# Two Helices Against an Acidic Patch

## How the starting design sits

The starting design is a 76-residue minibinder whose two helices both touch the target, the contact-dependent growth inhibition system immunity protein from Saccharibacter floricola.

Target sequence: MSKKFEEMKEFLDVYFCMDYDLFGENVDEIVKCYVYDAEENDIFRLSNELHTYLNDNSDDKNDILFNSIFDIHYCYKNYYINSGEFLRNVLGKLIFYRDQRLQEEVDAKKT

Starting binder sequence: NKKKSEGSEEKEEIEMIIRAYIMMLEIILEAAKKELKELAKKEDDPETIRIREELKKFIRKLRILLYRLERELERA

Predicted complex (target, then binder):
């Protein structure tokens, strides 16, 4: 119970740290990097946590709850209104690249 | 009293081992980050790009391992 959002905590700490530019220049590139390294079950669990968090905390417009739970060094406020908009973009990119990877695997089997 | 002392010594031993691994991995991580920055100064020929991508993957795995070890210290 006290360990809620563990997939999100690990993901944000690892990929959106002080050195996030090692993974990519923007959210799109960083998320693509994660998806092509991750196991399918990890992507599924992270996506589910993001969906649950966003649904349960849509009223956190000033990022008070977000900053109390997560340790993130990426300055998302330069590009997004709040953490909710940042995380919605992350979730969208996760789904997009997961679907792209799955389609590539399907296409590879047609040979 | 022996069982209490023995249990406390085991916990301290585990914590010391985890701290030693964290220190070693942090040294390796900093070396890998320095190497990646040096590779970024080179021309973008295909071999250099491939090595940079492999090093990025190694760095990502190290950061995941460090995150999980630090969690173990919090639990221990």
């Amino acid at each position: 119970m006290s360990k809620k959002f563990e997939e999100m905590k690990e993901f944000l700490d690892v990929y959106f740290c002080m050195d996030y530019d090692l993974f990519g220049e923007n959210v799109d590139e960083i998320v693509k990097c994660y998806v092509y390294d991750a196991e399918e079950n990890d992507i599924f669990r992270l996506s589910n946590e993001l969906h649950t968090y966003l649904n349960d905390n849509s009223d956190d417009k000033n990022d008070i709850l977000f900053n109390s739970i997560f340790d993130i060094h990426y300055c998302y406020k330069n590009y997004y209104i709040n953490s909710g908009e940042f995380l919605r973009n992350v979730l969208g990119k996760l789904i997009f690249y997961r679907d792209q990877r799955l389609q590539e695997e399907v296409d590879a089997k047609k040979t | 009293n022996k069982k209490k002392s023995e249990g406390s010594e085991e916990k301290e031993e585990i914590e010391m081992i985890i701290r030693a691994y964290i220190m070693m991995l942090e040294i390796i991580l900093e070396a890998a980050k320095k190497e990646l920055k040096e590779l970024a100064k080179k021309e973008d020929d295909p071999e250099t790009i491939r090595i940079r991508e492999e090093l990025k993957k190694f760095i990502r795995k190290l950061r995941i391992l460090l995150y999980r070890l630090e969690r173990e210290l919090e639990r221990a």

Everything here is computed, not measured: each effect is read from how a structure prediction model scores the interface.

The target's surface is mostly acidic, with Glu6, Glu10, Asp13, Asp19 and Asp37 in reach, but it also has greasy spots at Val14, Leu22 and Phe23. On the binder's helix 1, Lys33 forms a salt bridge with the target's Asp19, and Leu36 rests on Leu22. Helix 2 supplies the rest. Lys56 covers Leu22, Arg60 lies over Tyr15, Phe23 and Cys33 and pairs with Asp37, and Arg63 hydrogen-bonds to the backbone of Asp13 and Val14. Ile64 meets Val14, Tyr67 lies across Lys9, Glu10 and Asp13, and Arg68 and Arg71 pair with Glu10 and Glu6. Arg75 sits near the target's Lys3, a like charge.

## The basic side chains of helix 2

What happens when two helix 2 arginines become lysines, Arg63Lys and Arg71Lys? Predicted binding is essentially unchanged, and the starting design remains the best design so far. Lys63 gives up the hydrogen bonds to the target's backbone but forms a salt bridge with Asp19 and touches Val14 and Phe23. Lys71 has only slight contact with Glu6. Both mutations keep a positive charge facing an acidic surface, which may be why little changes.

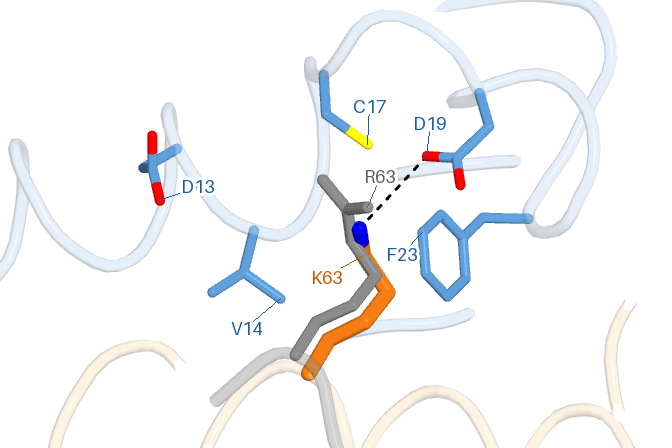
Close-up of Arg63Lys, with the old side chain gray, the new one orange and the target's Asp13, Val14, Cys17, Asp19 and Phe23 blue. Each close-up shows one of several predicted models, with close polar atoms joined by dashes; a bond that most other predictions lack is treated as absent in the text.

How does the design respond to Lys57Arg and Arg75Gln, also on helix 2? It scores level with the best design so far, which stays as it was. Arg57 grazes the target's Asp37 just as Lys57 did. Gln75 has no lasting contact, so the like charge near Lys3 is gone, while Lys33 loses its touch on Leu22. These are small changes at the rim, and the score probably reflects that.

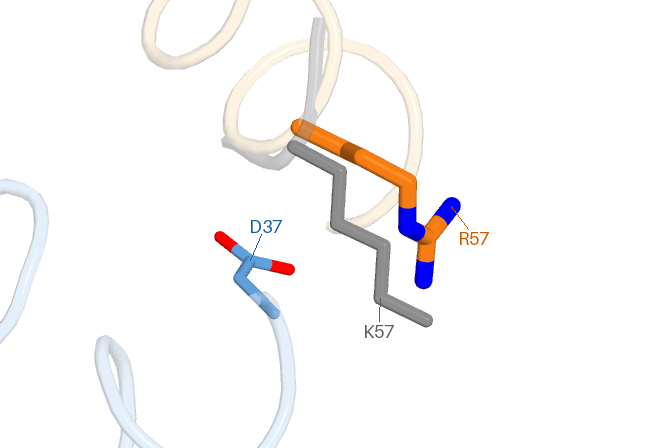
Close-up of Lys57Arg beside the target's Asp37.

## The central face of helix 2

Can the middle of helix 2 take four mutations at once, Lys56Tyr, Arg60Leu, Ile64His and Tyr67Gln? The variant scores below the best design so far and is dropped. The original four side chains cover a stretch from Leu22 and Phe23 to Val14 and Lys9. With all four replaced, the model no longer places the binder reliably, so the new contacts can't be read. One likely contributor is Gln67, which has no aromatic ring to lay over Lys9, Glu10 and Asp13.

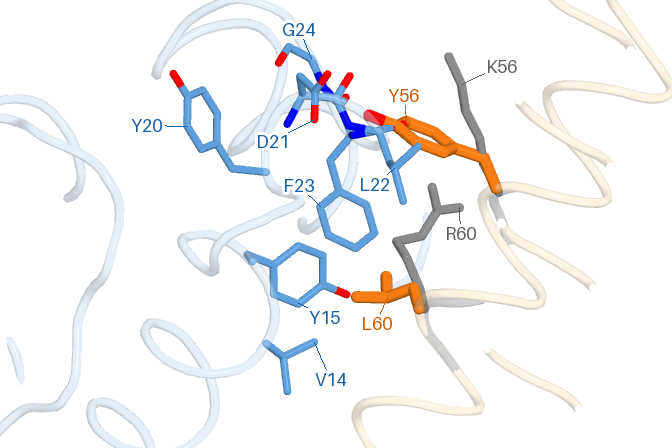
Close-up of Arg60Leu and Lys56Tyr, laid onto the earlier design's pose, near the target's Tyr15, Leu22 and Phe23.

What if Lys33Arg on helix 1 is joined by Arg63Tyr, Tyr67Arg and Arg68Asp on helix 2? Predicted affinity falls, and the variant is not kept. The old side chains paired with Asp19 and Glu10, hydrogen-bonded to the backbone at Asp13 and Val14, and covered Lys9. The new arrangement is too uncertain to interpret. Asp68 would put a negative charge where Arg68 had met the target's negative Glu10, a plausible part of the problem, though the four changes can't be separated.

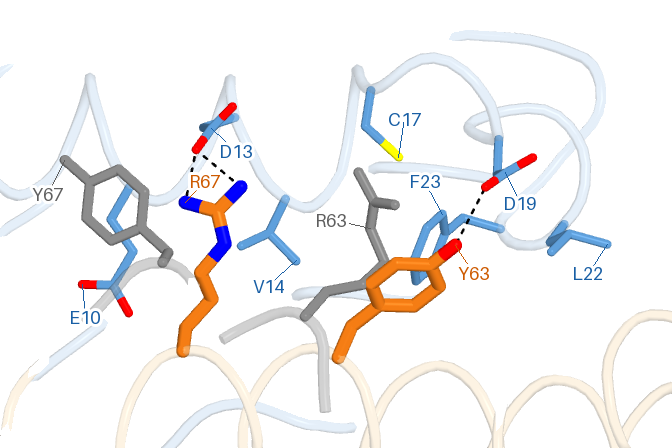
Close-up of Arg63Tyr and Tyr67Arg near the target's Glu10, Asp13, Val14 and Phe23.

## Around Leu22 and Phe23

What do Lys37Arg on helix 1 and Lys56Arg and Tyr67Phe on helix 2 do together? They are predicted to boost binding, and all three carry forward in a new best design so far. Lys37 had no steady contact, whereas Arg37 forms salt bridges with the target's Asp19 and Asp21 and touches Leu22. Arg56 hydrogen-bonds to Leu22's backbone and lies on Phe23 and Cys33. Phe67 keeps every contact Tyr67 had. Arg60 does lose its salt bridge with Asp37, so the new pairings near Asp19 may more than compensate.

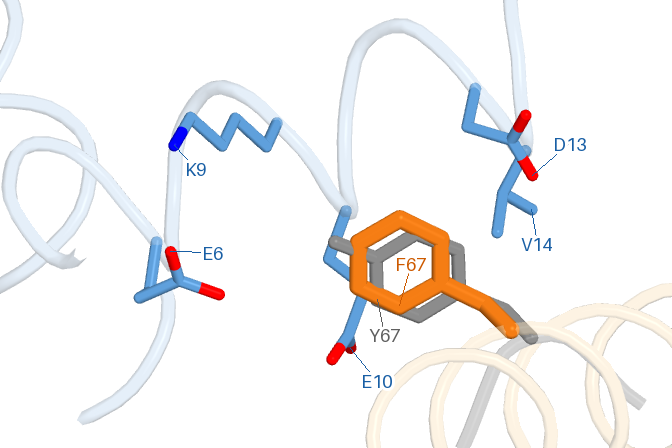
Close-up of Tyr67Phe near the target's Lys9, Glu10 and Asp13.

Does the improved helix 2 accept Arg56Ile and Ile64Lys? Its score drops below the best design so far, which stands. Ile56 still meets the target's Phe23 but loses Cys33 and the hydrogen bond to Leu22's backbone. Lys64 moves from Glu10 to Val14. Arg60 regains its salt bridge with Asp37, yet that does not rescue the score. Isoleucine has neither arginine's charge nor its hydrogen-bonding ability, a likely cost, although Ile64Lys may share the blame.

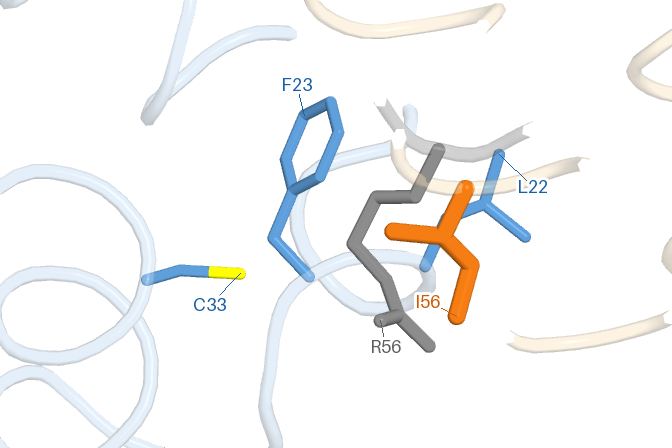
Close-up of Arg56Ile near the target's Leu22, Phe23 and Cys33.

And what of two changes of shape on the same helix, Ile64Leu and Phe67His? Predicted binding is reduced, and neither mutation is kept. Leu64 still touches the target's Glu10. His67 gains a hydrogen bond to Asp13 but no longer covers Lys9, and Lys57 loses Asp37. Histidine's smaller, more polar ring perhaps fills this spot less well than phenylalanine, but the pair was only tested together.

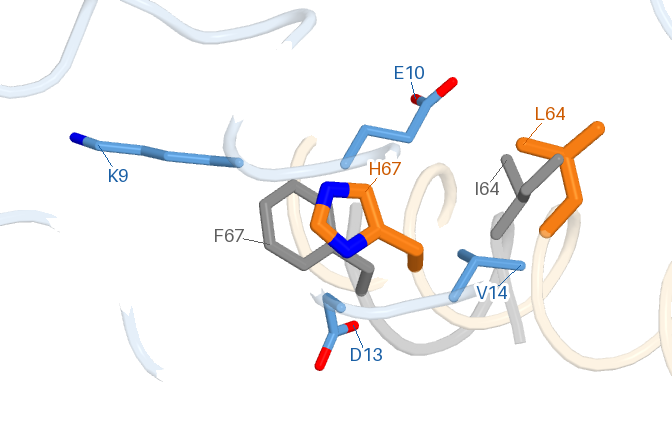
Close-up of Phe67His and Ile64Leu near the target's Lys9, Glu10, Asp13 and Val14.

## The tail of helix 2

What follows from Glu15Ala on helix 1 with Ile51Arg, Arg71Ser and Arg75Asp on helix 2? Predicted affinity rises, and all four mutations join the best design so far. Positions 15 and 51 touch nothing on the target before or after. Ser71 gives up a salt bridge with Glu6, but also a like charge near Lys9. Asp75 replaces a positive charge near the target's Lys3 with a negative one, though contact is slight. That better charge match could help, but no variant isolates it.

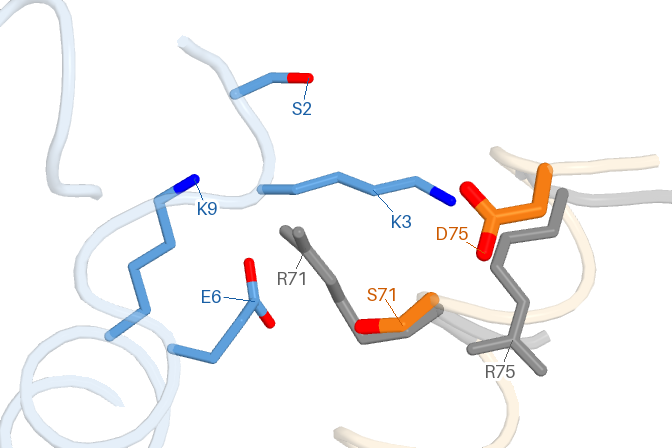
Close-up of Arg71Ser and Arg75Asp near the target's Lys3, Glu6 and Lys9.

## The helix 1 side of the patch

How does the design fare with Lys33Arg and Arg37Phe on helix 1 and Ile59Leu and Arg60Glu on helix 2? It scores far below the best design so far and is set aside. Lys33 and Arg37 had paired with the target's Asp19 and Asp21, while Arg60 had hydrogen-bonded to Tyr15 and rested on Asp37. Ile59 had made only light contact. No dependable pose replaces this. Glu60 would set a negative charge near the negative Asp37, which probably hurts.

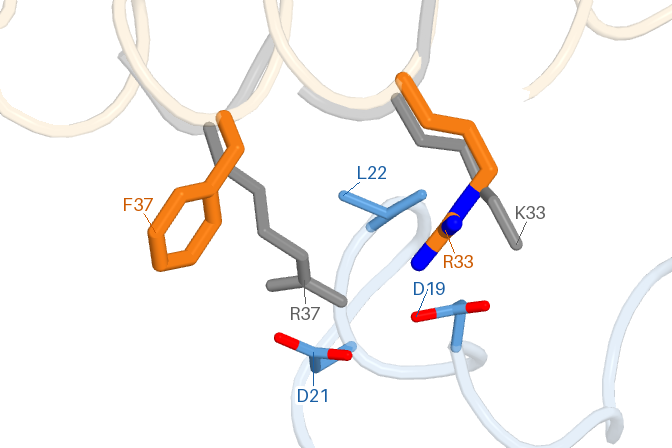
Close-up of Lys33Arg and Arg37Phe, laid onto the earlier design's pose, near the target's Asp19, Asp21 and Leu22.

What becomes of the interface with Lys33Pro and Leu36Lys on helix 1 and Arg56Ser and Lys57Ile on helix 2? Predicted binding is greatly reduced, so nothing carries forward. The former residues held Asp19, Leu22, Phe23, Cys33 and Asp37, and the model gives no reliable picture of what their replacements do. Proline tends to disrupt a helix, so Lys33Pro is a reasonable suspect among the four.

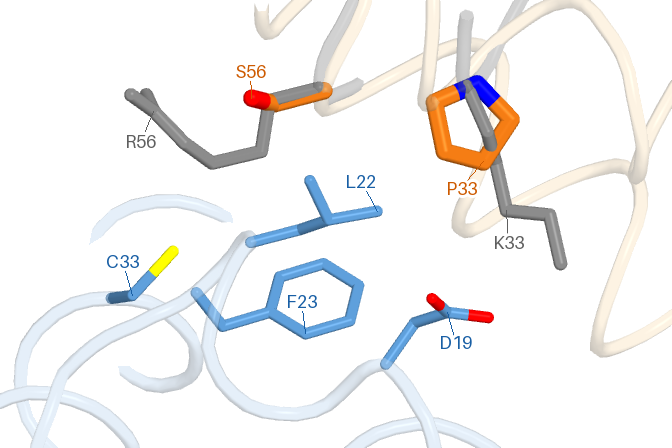
Close-up of Arg56Ser and Lys33Pro, laid onto the earlier design's pose, near the target's Asp19, Leu22, Phe23 and Cys33.

What does Leu36Phe on helix 1 do when paired with Ala76Leu at the chain's end? The variant scores above its parent and becomes the best design so far, keeping both mutations. Phe36 covers the target's Leu22, as Leu36 did, while residue 76 touches nothing in either form. Arg37 loses Leu22 and Ile64 loses Glu10. The larger aromatic side chain may cover Leu22 better, though Ala76Leu came with it.

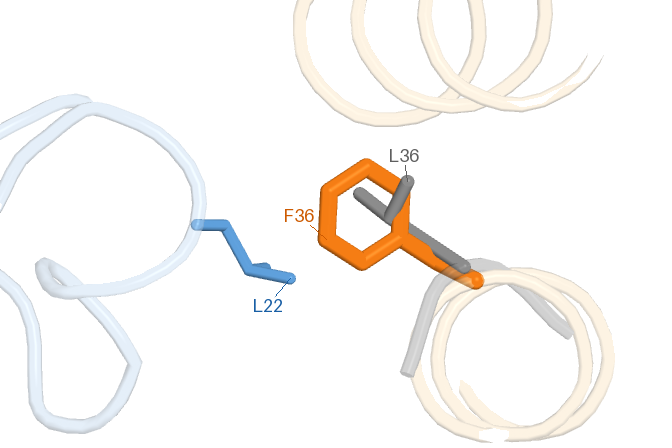
Close-up of Leu36Phe against the target's Leu22.

## The Asp37 edge and the ends of helix 2

Do Lys2Pro on helix 1 and Ile49Lys, Lys57Arg and Glu74Asp on helix 2 shift the balance? They leave the score about where it was, and the best design so far is retained. Arg57 now forms a salt bridge with the target's Asp37, where Lys57 only brushed it. The other three positions have no steady contact before or after. A charge pair at the rim may add little if it stays exposed to water.

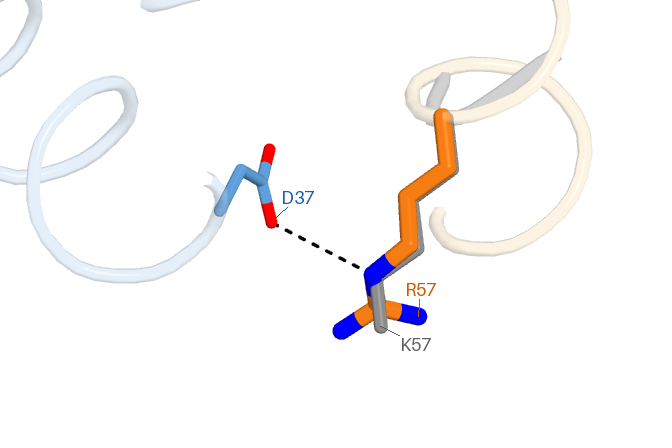
Close-up of Lys57Arg near the target's Asp37 in the later design.

What if four helix 2 positions change together, through Arg56Ile, Phe67Tyr, Arg68Tyr and Asp75Thr? The variant is predicted to diminish binding by a wide margin, and it is rejected. Ile56 trades the target's Cys33 for Leu22, Tyr67 keeps all of Phe67's contacts, and Tyr68 swaps a salt bridge with Glu10 for a hydrogen bond. Thr75 loses the salt bridge that Asp75 had formed with Lys3. Losing that attraction may contribute, but the contacts alone don't explain so large a drop.

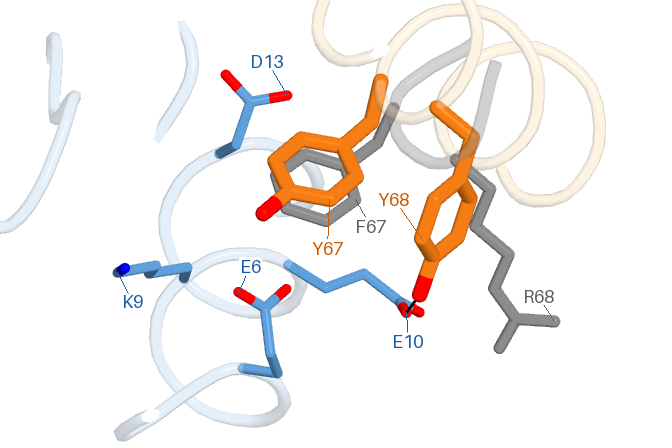
Close-up of Phe67Tyr and Arg68Tyr near the target's Lys9, Glu10 and Asp13.

Is a lysine as good as an arginine in Arg60Lys and Arg68Lys, both on helix 2? The pair lowers the score, and both arginines stay. Lys60 gains a salt bridge with the target's Asp37 but loses the hydrogen bond to Tyr15, and Lys68 has only weak contact with Glu10. Lysine keeps the charge but has fewer hydrogen-bonding groups than arginine, a likely handicap at position 60.

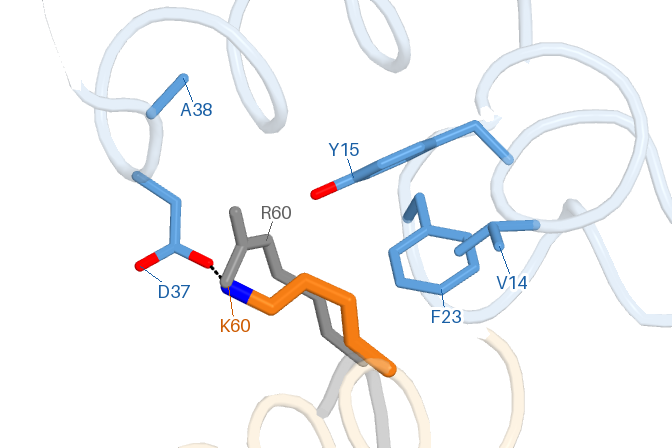
Close-up of Arg60Lys near the target's Tyr15, Phe23 and Asp37.

## From Leu22 across to Glu10

What is the effect of Lys33Arg and Phe36Tyr on helix 1 with Arg68Leu on helix 2? Predicted binding holds steady, and the best design so far is unaltered. Arg33 keeps the salt bridge with the target's Asp19, and Tyr36 stays on Leu22. Leu68 gives up the salt bridge with Glu10, while Arg60 gains one with Asp37. Charge at 33 and an aromatic ring at 36 are both preserved, which may explain the tolerance.

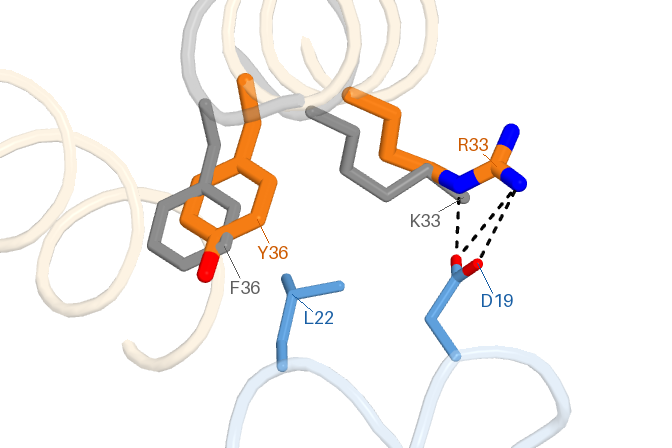
Close-up of Lys33Arg and Phe36Tyr near the target's Asp19 and Leu22.

How much rides on two helix 2 arginines, probed by Arg56Tyr and Arg68Ala? The predicted loss is large, and the variant is discarded. Arg56 had lain on the target's Phe23 and Cys33, and Arg68 had paired with Glu10. The new pose is not trustworthy enough to describe. Tyrosine lacks the charge and flexible length of arginine, which may matter at 56, but Arg68Ala clouds the reading.

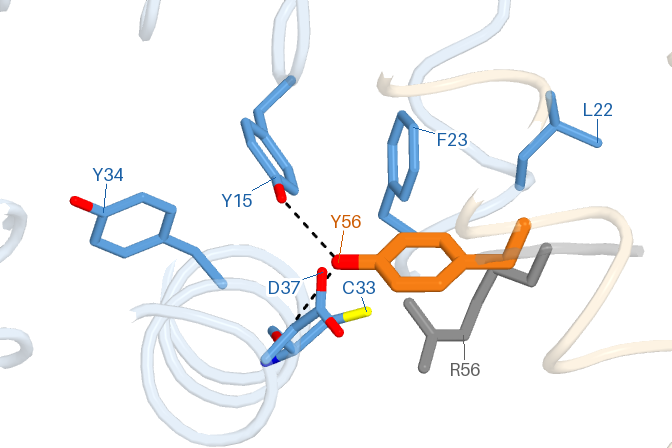
Close-up of Arg56Tyr near the target's Leu22, Phe23, Cys33 and Asp37.

Can the greasy contacts be resized, with Phe36Met on helix 1 and Ile59Ala, Ile64Val and Phe67Trp on helix 2? The score falls steeply, and the original four remain. Phe36 had covered the target's Leu22, Ile64 had touched Val14, and Phe67 had spanned Lys9, Glu10 and Asp13, with Ile59 barely in contact. The model finds no secure replacement arrangement. Several changes in bulk at once may spoil the fit, but the culprit can't be singled out.

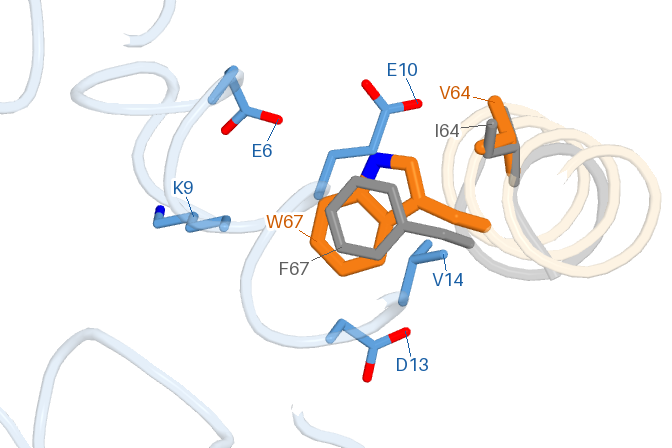
Close-up of Phe67Trp and Ile64Val near the target's Lys9, Glu10, Asp13 and Val14.

## The outer positions of helix 1

Do Glu6Met and Glu26Asn, both on the binder's helix 1, matter to the target? The score barely moves, and the mutations are not adopted. Neither position has a steady target contact before or after, though Arg37 gains a touch on the target's Leu22. Residues this far from the interface would be expected to have little direct influence.

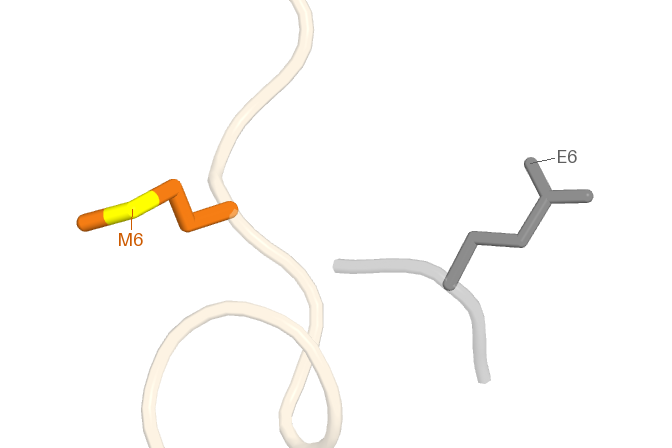
Close-up of Glu6Met, with the old binder laid onto the new pose and no target residue close enough to be drawn.

## The finished interface

The best design overall is the one that gained Leu36Phe and Ala76Leu, on top of Lys37Arg, Lys56Arg, Tyr67Phe, Glu15Ala, Ile51Arg, Arg71Ser and Arg75Asp. It scores far above the starting design, and its modelled interface is confident.

Final binder sequence: NKKKSEGSEEKEEIAMIIRAYIMMLEIILEAAKKEFRELAKKEDDPETIRRREELRKFIRKLRILLFRLESELEDL

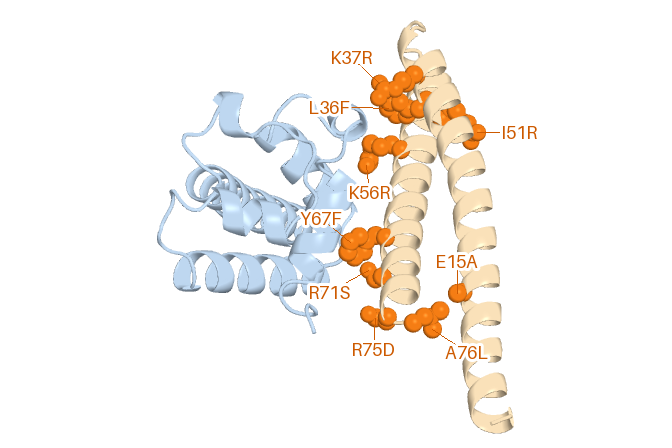
The whole final complex, with the target pale blue, the binder pale orange and the side chains that differ from the start shown as orange spheres.

## What this target wants from a binder

The predictions favor positive side chains facing the target's acids. Position 33 suits lysine, with arginine tolerated in one combination, and arginine at 37 reaches Asp19 and Asp21. Arginine is favored at 56 and 60: every replacement tried for it there came in a lower-scoring variant, always alongside other mutations. Position 63 accepts lysine as well as arginine. At 68, arginine pairs with Glu10, yet leucine was tolerated once, so that salt bridge looks helpful rather than essential.

Greasy side chains belong at 36, 64 and 67. An aromatic ring at 36 suits Leu22, phenylalanine at 67 has the best record, and isoleucine at 64 was never bettered. Near the target's Lys3, aspartate at 75 offers a matching charge.

What to avoid, as far as grouped mutations allow a verdict, is a negative charge at 60 or 68, a proline at 33, and wholesale changes to the central face of helix 2. Whether any of these designs truly binds remains unknown.